# A minibinder along a strand of desulfoferrodoxin

The starting design is a 92-residue minibinder that lays its fifth strand alongside a strand of its target, bacterial desulfoferrodoxin. All structures and mutation effects described here come from computational prediction, not measurement.

Target sequence: MPERLQVYKCEVCGNIVEVLNGGIGELVCCNQDMKLMSENTVDAAKEKHVPVIEKIDGGYKVKVGAVAHPMEEKHYIQWIELLADDKCYTQFLKPGQAPEAVFLIEAAKVVAREYCNIHGHWKAEN

Starting binder: GRRAPLRVRSVREISRRPNARGFLITLEEGPPARANVPEPRSPDEDSVPISFRYEEGGQLVHAVAPYPVTLRTFPRITGDDIRRVFEDVLRR

This is the structural model for those sequences.
């Protein structure tokens, strides 16, 4: 059953959804089950995909990753998220932007996530 | 610096489904926020997770807040109740 914050992708049409509220049903697109995009499960360069969380004055800067990920039309980070307590902040990105985002929130414990259009879903925490 | 806080202008119920109630939250500035209030699943449940979706500082924010309510009191939730919960969420 879908759970809040899970990301699902249709492998036929490419639709991606993030679950805001978990129900008891199944997520179906193009006559088949959508694929759960679990974090940190794709075999790809961790230094380019695992988010790096930097504490800054008034919040956090998240960079993807220790080595900057490509930001090209066919290969880029589509969004970066910061999860803190009961809130999820999402910064959408486009090709040509730096693979980073600033979140002005005051929480001690955070989880950062990012989605690469080629290499899937990745996370780190502080 | 911190950006100026979002301010609520009004809250209006915009949908009532068999298992949830939806509210539109009009802000003094910026695009409106939305709230979803699921119905308790059984007579034994005494709270539900209200979910909010809004924009702040050019970012999409999804937030959840537990709300005390039972099947008996669920129909009595008002826009003012939702406003109070949302304003508390914004302060956190």
């Amino acid at each position: 059953m879908p759970e809040r914050l899970q990301v699902y992708k249709c492998e036929v049409c490419g639709n991606i959804v993030e679950v805001l509220n978990g129900g008891i049903g199944e997520l179906v697109c193009c006559n088949q089950d959508m694929k759960l995009m679990s974090e940190n499960t794709v075999d790809a360069a961790k230094e380019k995909h695992v988010p790096v969380i930097e504490k800054i004055d008034g919040g956090y800067k998240v960079k993807v990753g220790a080595v900057a990920h490509p930001m090209e039309e066919k290969h880029y980070i589509q969004w970066i998220e910061l999860l803190a307590d009961d809130k999820c902040y999402t910064q959408f990105l486009k090709p040509g932007q730096a693979p980073e985002a600033v979140f002005l929130i005051e929480a001690a414990k955070v989880v950062a996530r990012e989605y690469c259009n080629i290499h899937g879903h990745w996370k780190a925490e502080n | 610096g911190r950006r100026a806080p979002l301010r609520v202008r009004s809250v209006r119920e915009i949908s009532r489904r068999p298992n949830a109630r939806g509210f539109l939250i009009t802000l003094e500035e910026g695009p409106p926020a939305r709230a979803n209030v699921p119905e308790p699943r059984s007579p034994d449940e005494d709270s539900v997770p209200i979910s909010f979706r809004y924009e702040e500082g050019g970012q999409l924010v999804h937030a959840v807040a537990p709300y005390p309510v039972t099947l008996r009191t669920f129909p009595r939730i008002t826009g003012d109740d939702i406003r109070r919960v949302f304003e508390d969420v914004l302060r956190r």

Binder Leu60, His62 and Val64 form backbone hydrogen bonds with target Thr90, Cys88 and Asp86, respectively, while their side chains rest on Phe92, Leu20 and Arg4. Between them, binder Val61 and Ala63 lie against target Lys87, with Val61 also reaching Tyr89. Binder Gln59 sits at one end of this pairing, and the backbone of Val89, in the binder's helix, hydrogen-bonds to target Lys87. This design is the first baseline, and any mutant that improves on the baseline replaces it.

## The strand end at Gln59

The first mutant changes binder Gln59 to Arg and Leu90 to Lys. Against the baseline, its predicted binding is judged far worse. Gln59 hydrogen-bonds to target Gln91 and the backbone of Val102 while lying against Phe103, whereas Leu90 only grazes target Lys87. The mutant cannot be placed reliably, but a longer, charged arginine may fit poorly where the neutral amide sits.

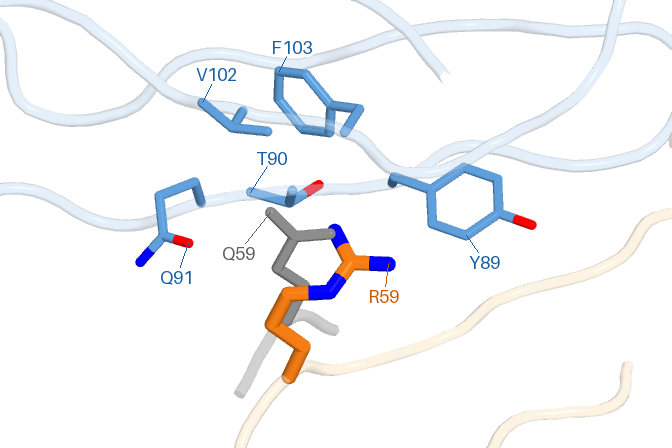
Binder Gln59 to Arg, overlaid on the baseline pose, with the old side chain gray, the new one orange, and target residues including Gln91, Val102 and Phe103 blue. Throughout, dashed lines are the polar contacts of just the one model drawn; a bond that most other predictions lack is treated as absent in the text.

Changing binder Arg53 to Trp and Gln59 to Val makes predicted binding much weaker. Arg53 has no stable target contact to lose, so suspicion falls on valine, whose side chain cannot make glutamine's hydrogen bonds. There is no dependable model of the mutant complex to confirm this.

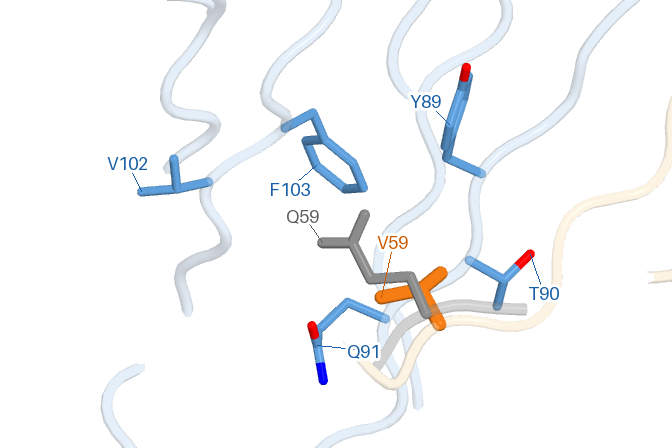
Binder Gln59 to Val, overlaid on the baseline pose beside target Gln91, Val102 and Phe103.

When introduced into this binder, Gln59 to Tyr and Leu60 to Val are predicted to impair binding severely. The mutant's position is uncertain. A rigid ring may suit the glutamine site badly, and the shorter valine may fall short of target Phe92.

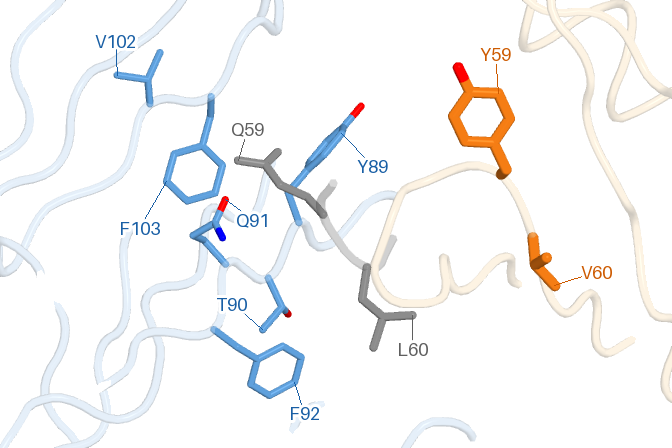
Binder Gln59 to Tyr and Leu60 to Val, overlaid on the baseline pose near target Gln91, Phe92 and Phe103.

## The paired strand and its flanks

With binder Asn36 to Phe and Val64 to Ile, the modelled complex seems more tightly bound. Asn36, in the third strand, has no lasting contact, but the phenylalanine reaches target Asn21. Ile64 keeps valine's backbone bond and its contact with target Arg4, and now also leans on Asp86. Binder His62 gains a hydrogen bond to Arg4 as well. Either larger side chain could help by covering more surface, and both are carried into the new baseline.

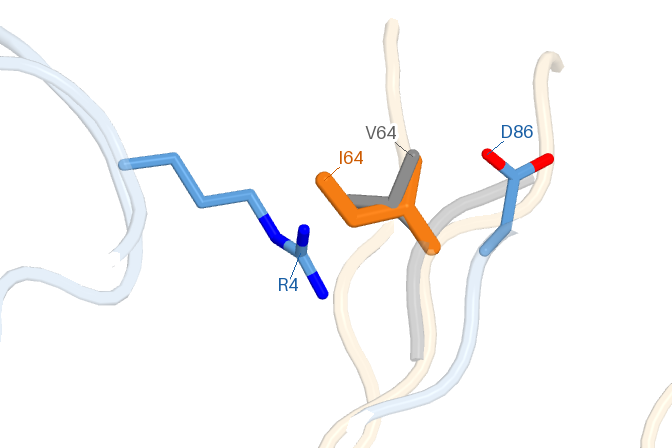
Binder Val64 to Ile, with target Arg4 and Asp86.

Following Tyr54 to Asn and His62 to Phe, the binder is expected to hold the target far less tightly. Tyr54 only brushes target Lys87, while His62 touches Leu20 and hydrogen-bonds to Arg4. Phenylalanine lacks histidine's polar ring atoms, and losing the tyrosine could disturb the binder's own packing. Without a reliable pose, both explanations are tentative.

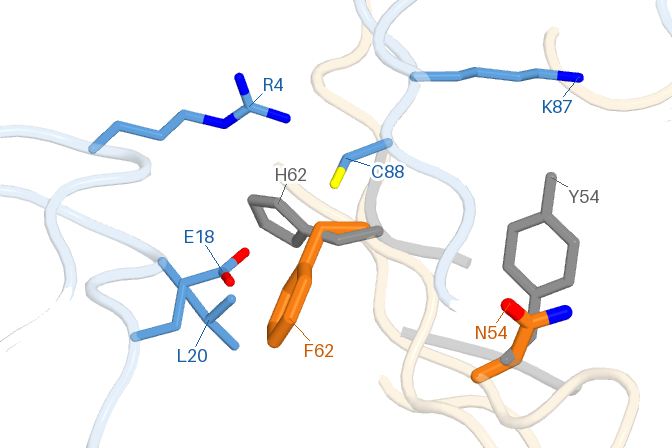
Binder His62 to Phe and Tyr54 to Asn, overlaid on the baseline pose with target Arg4, Leu20 and Lys87.

For binder His62 to Glu with Ile64 to Tyr, the prediction comes down to this: it binds worse. Both backbone bonds survive, but Glu62 loses the hydrogen bond to target Arg4 and brings a negative charge close to Glu18. Tyr64 still meets target Arg4 but no longer nestles against Asp86. Charge repulsion and poorer packing could each contribute.

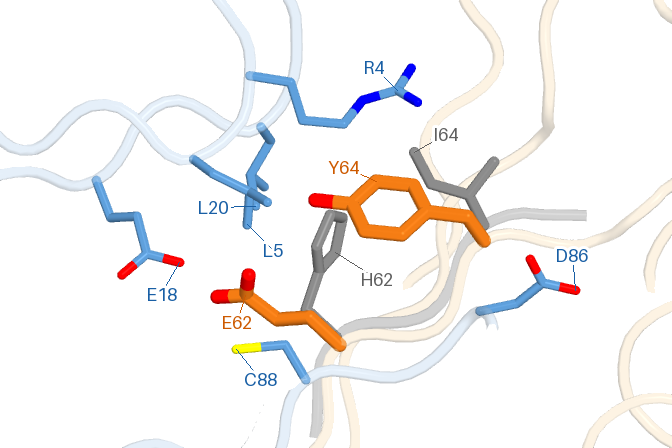
Binder His62 to Glu and Ile64 to Tyr, with target Arg4, Glu18, Leu20 and Asp86.

The mutant carrying binder Pro38 to Phe and Gln59 to Leu is judged far worse than the baseline in predicted binding. Pro38 makes only a glancing contact with target Asn21, though its ring may help shape the binder's backbone. Leucine is about glutamine's size but cannot replace its side-chain hydrogen bonds. No trustworthy placement emerges to show which change matters.

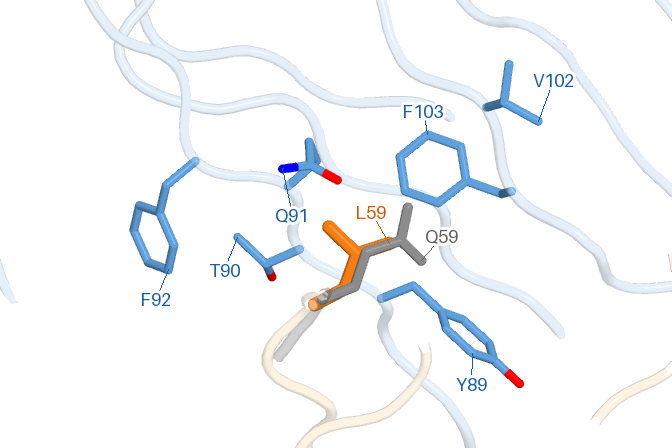
Binder Gln59 to Leu, overlaid on the baseline pose near target Gln91, Val102 and Phe103.

Changing binder Ile64 to Pro and Val89 to Ala makes computed binding much weaker. Pro64 still touches target Asp86 but loses the backbone bond to it, along with the Arg4 contact. Ala89 keeps its backbone bond to target Lys87. Proline is the likelier cause, since it has no amide hydrogen to donate to a neighbouring strand.

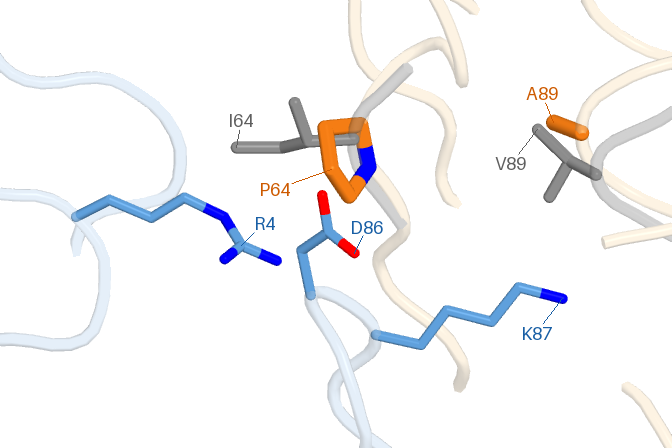
Binder Ile64 to Pro and Val89 to Ala, with target Arg4, Asp86 and Lys87.

Introduced together into the binder, Leu60 to Ser and Ala63 to Tyr greatly impair predicted binding. Ser60 stays paired with target Thr90 but gives up the hydrophobic contact with Phe92. Tyr63 lies against target Asp86 as well as Lys87, while binder Arg92 loses a backbone hydrogen bond to Lys87. Keeping the strand paired at position 60 is apparently not enough.

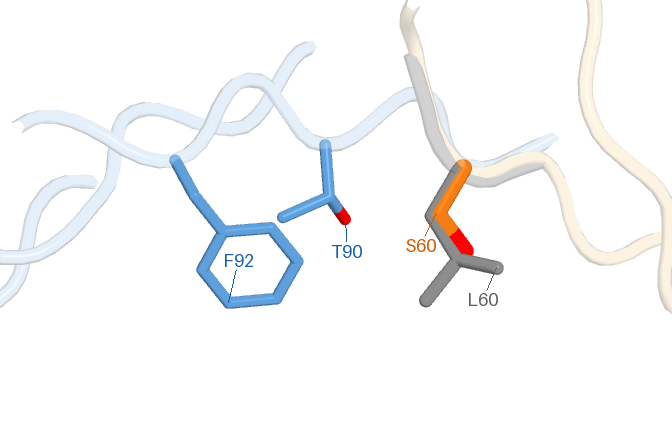
Binder Leu60 to Ser, with target Thr90 and Phe92.

With binder Arg53 to Leu and Gln59 to Val, the modelled complex seems far more loosely bound. Position 53 trades a faint contact with target Leu20 for packing against Cys30. Val59 makes no persistent contact, so the links to target Gln91, Val102 and Phe103 are gone. This supports the idea that glutamine anchors that end of the strand.

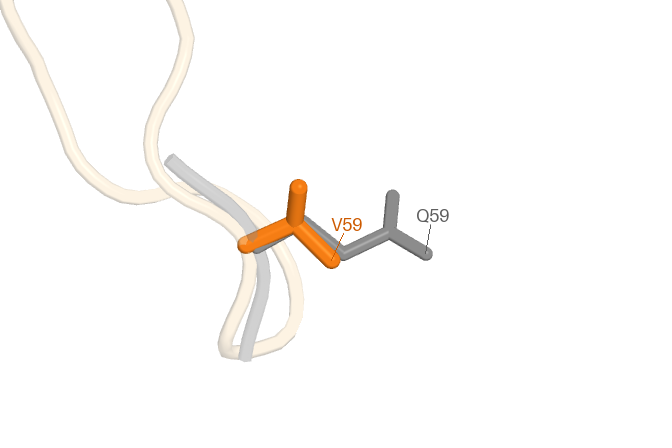
Binder Gln59 to Val, with the baseline binder overlaid on the mutant's pose and no target residue near enough to draw.

Following Ile64 to Ala and Val89 to Phe, the binder is expected to bind less tightly. Ala64 retains the backbone pairing and the contact with target Arg4, but loses the packing against Asp86. Phe89 rests on target Lys87, yet the backbone bonds to that lysine from binder positions 89 and 92 disappear. The new ring seems not to repay these losses.

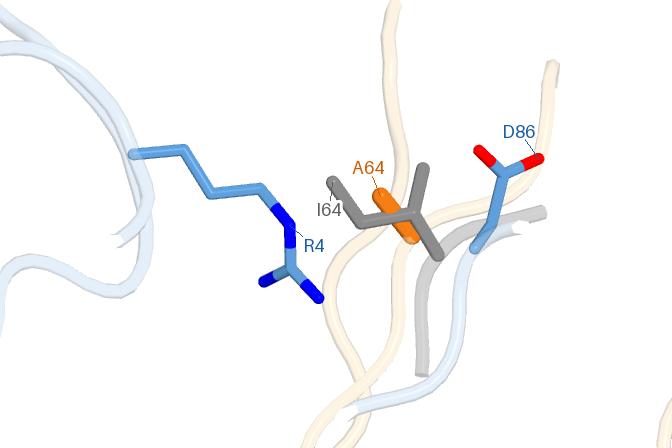
Binder Ile64 to Ala, with target Arg4 and Asp86.

## The middle of the strand at position 62

For binder Asp46 to Thr with His62 to Lys, the upshot is better predicted binding. Lys62 keeps the pairing with target Cys88 and the contact with Leu20, and its backbone hydrogen-bonds to Arg4. It adds salt bridges to target Glu18 and Glu81 and a hydrogen bond to Thr90, although binder Ala63 loses its packing against Lys87. A long, positive side chain plausibly suits this acidic patch. Loop position 46 has no stable contact before or after, but an indirect contribution remains possible. Both mutations join the baseline.

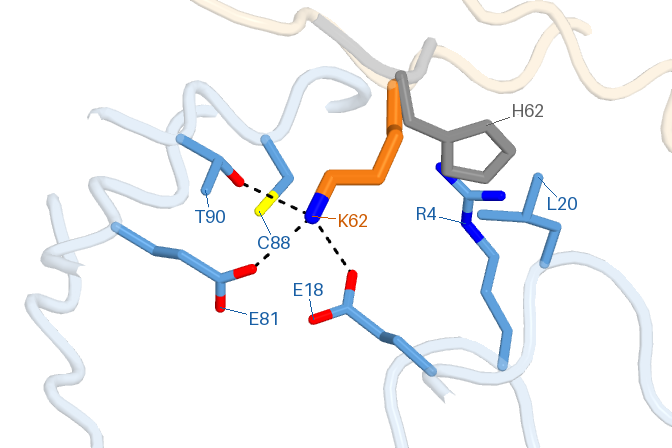
Binder His62 to Lys, with target Arg4, Glu18, Leu20, Glu81, Cys88 and Thr90.

Set against this new baseline, binder Ala20 to Gly with Lys62 to Ser is judged about equivalent in predicted binding. Position 20 stays off the interface. Ser62 keeps the backbone bonds and adds a hydrogen bond to target Arg4, but the salt bridges vanish, as does the bond from binder Ser51 to the backbone of target Leu20. The contacts do not fully explain the tie, which suggests that the salt bridges are dispensable. The baseline keeps Ala20 and Lys62.

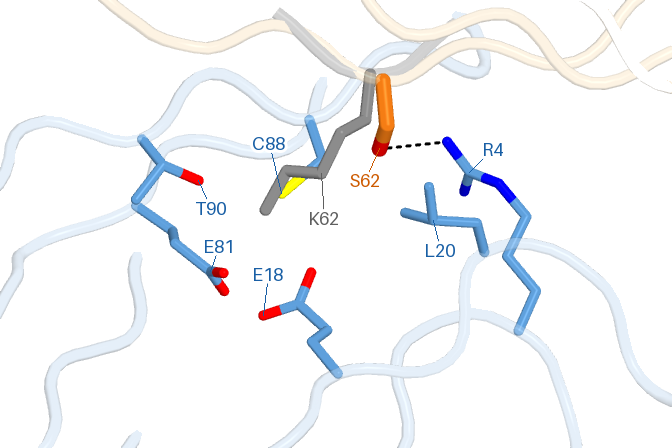
Binder Lys62 to Ser, with target Arg4, Glu18, Glu81 and Cys88.

## Strand side chains and the patch at target Asn21

Changing binder Pro38 to His and Ala63 to Asp makes predicted binding much weaker. In this baseline Pro38 sits against target Asn21, and Ala63 lightly touches Arg4, Asp86 and Lys87. The mutant has no well-defined pose. Aspartate might be repelled by target Asp86 despite the positive residues nearby, or the proline's shape might be missed.

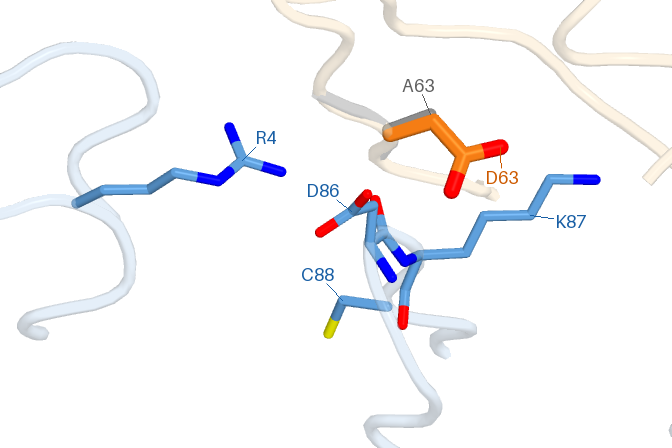
Binder Ala63 to Asp, overlaid on the baseline pose with target Arg4, Asp86 and Lys87.

When placed in this binder, Gln59 to Val and Leu60 to Tyr sharply impair predicted binding. Valine again removes the amide that bonds to target Gln91 and Val102, and tyrosine may be too bulky beside Phe92. The modelled arrangement is too uncertain to reveal the new contacts.

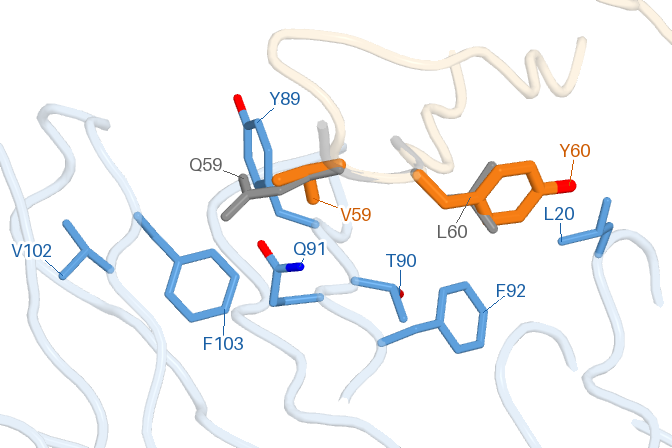
Binder Gln59 to Val and Leu60 to Tyr, overlaid on the baseline pose near target Gln91, Phe92, Val102 and Phe103.

With binder Phe36 to Val and Pro49 to Thr, the computed complex seems far more loosely bound. Phe36 lies against target Asn21, which Pro49 only skims. Valine may be too short to keep that contact, and replacing proline may alter the binder's fourth strand, but the mutant cannot be positioned well enough to tell.

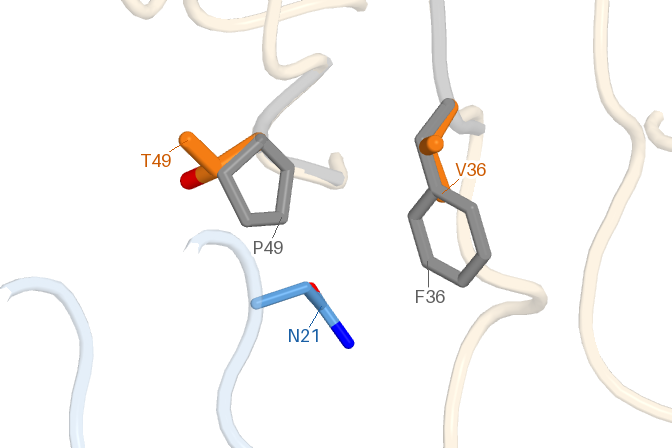
Binder Phe36 to Val and Pro49 to Thr, overlaid on the baseline pose beside target Asn21.

## The whole interface

The best design carries Asn36 to Phe, Asp46 to Thr, His62 to Lys and Val64 to Ile. It is predicted to bind far better than the starting design, and its interface is modelled with confidence.

Final binder: GRRAPLRVRSVREISRRPNARGFLITLEEGPPARAFVPEPRSPDETSVPISFRYEEGGQLVKAIAPYPVTLRTFPRITGDDIRRVFEDVLRR

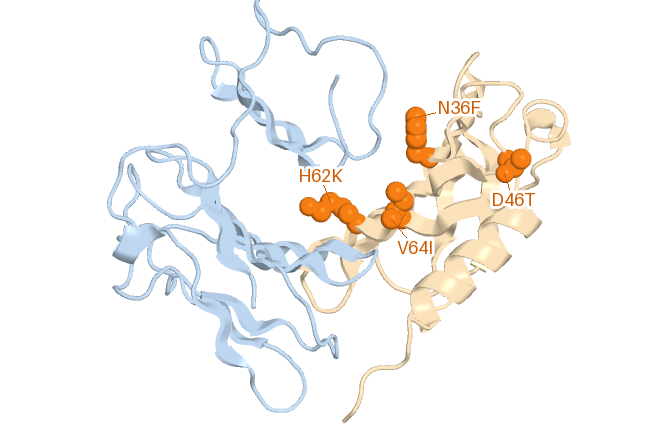
The final complex, with the target pale blue, the binder pale orange, and side chains that differ from the start as orange spheres.

The predictions favor a binder strand that pairs with target Asp86, Cys88 and Thr90. Because mutations always come in pairs here, the preferences at individual positions are inferences. The most consistent is for glutamine at binder position 59, bonding to target Gln91 and Val102: every mutant replacing it fares far worse. Leucine suits position 60, against target Phe92, and isoleucine suits position 64, against Arg4 and Asp86. Position 62 appears to want a polar side chain without negative charge, with lysine and serine both accommodated.

Around that strand, the favored design keeps binder Phe36 and Pro38 against target Asn21, and binder Arg41 and Ser51 bonded to the backbone of the same target loop. The backbones of binder Val89 and Arg92 hold target Lys87, and Arg92 also forms a salt bridge with Asp86. The predictions argue against proline at binder position 64, glutamate or phenylalanine at 62, a bulky or acidic residue at 63, and smaller side chains at 36 or 60.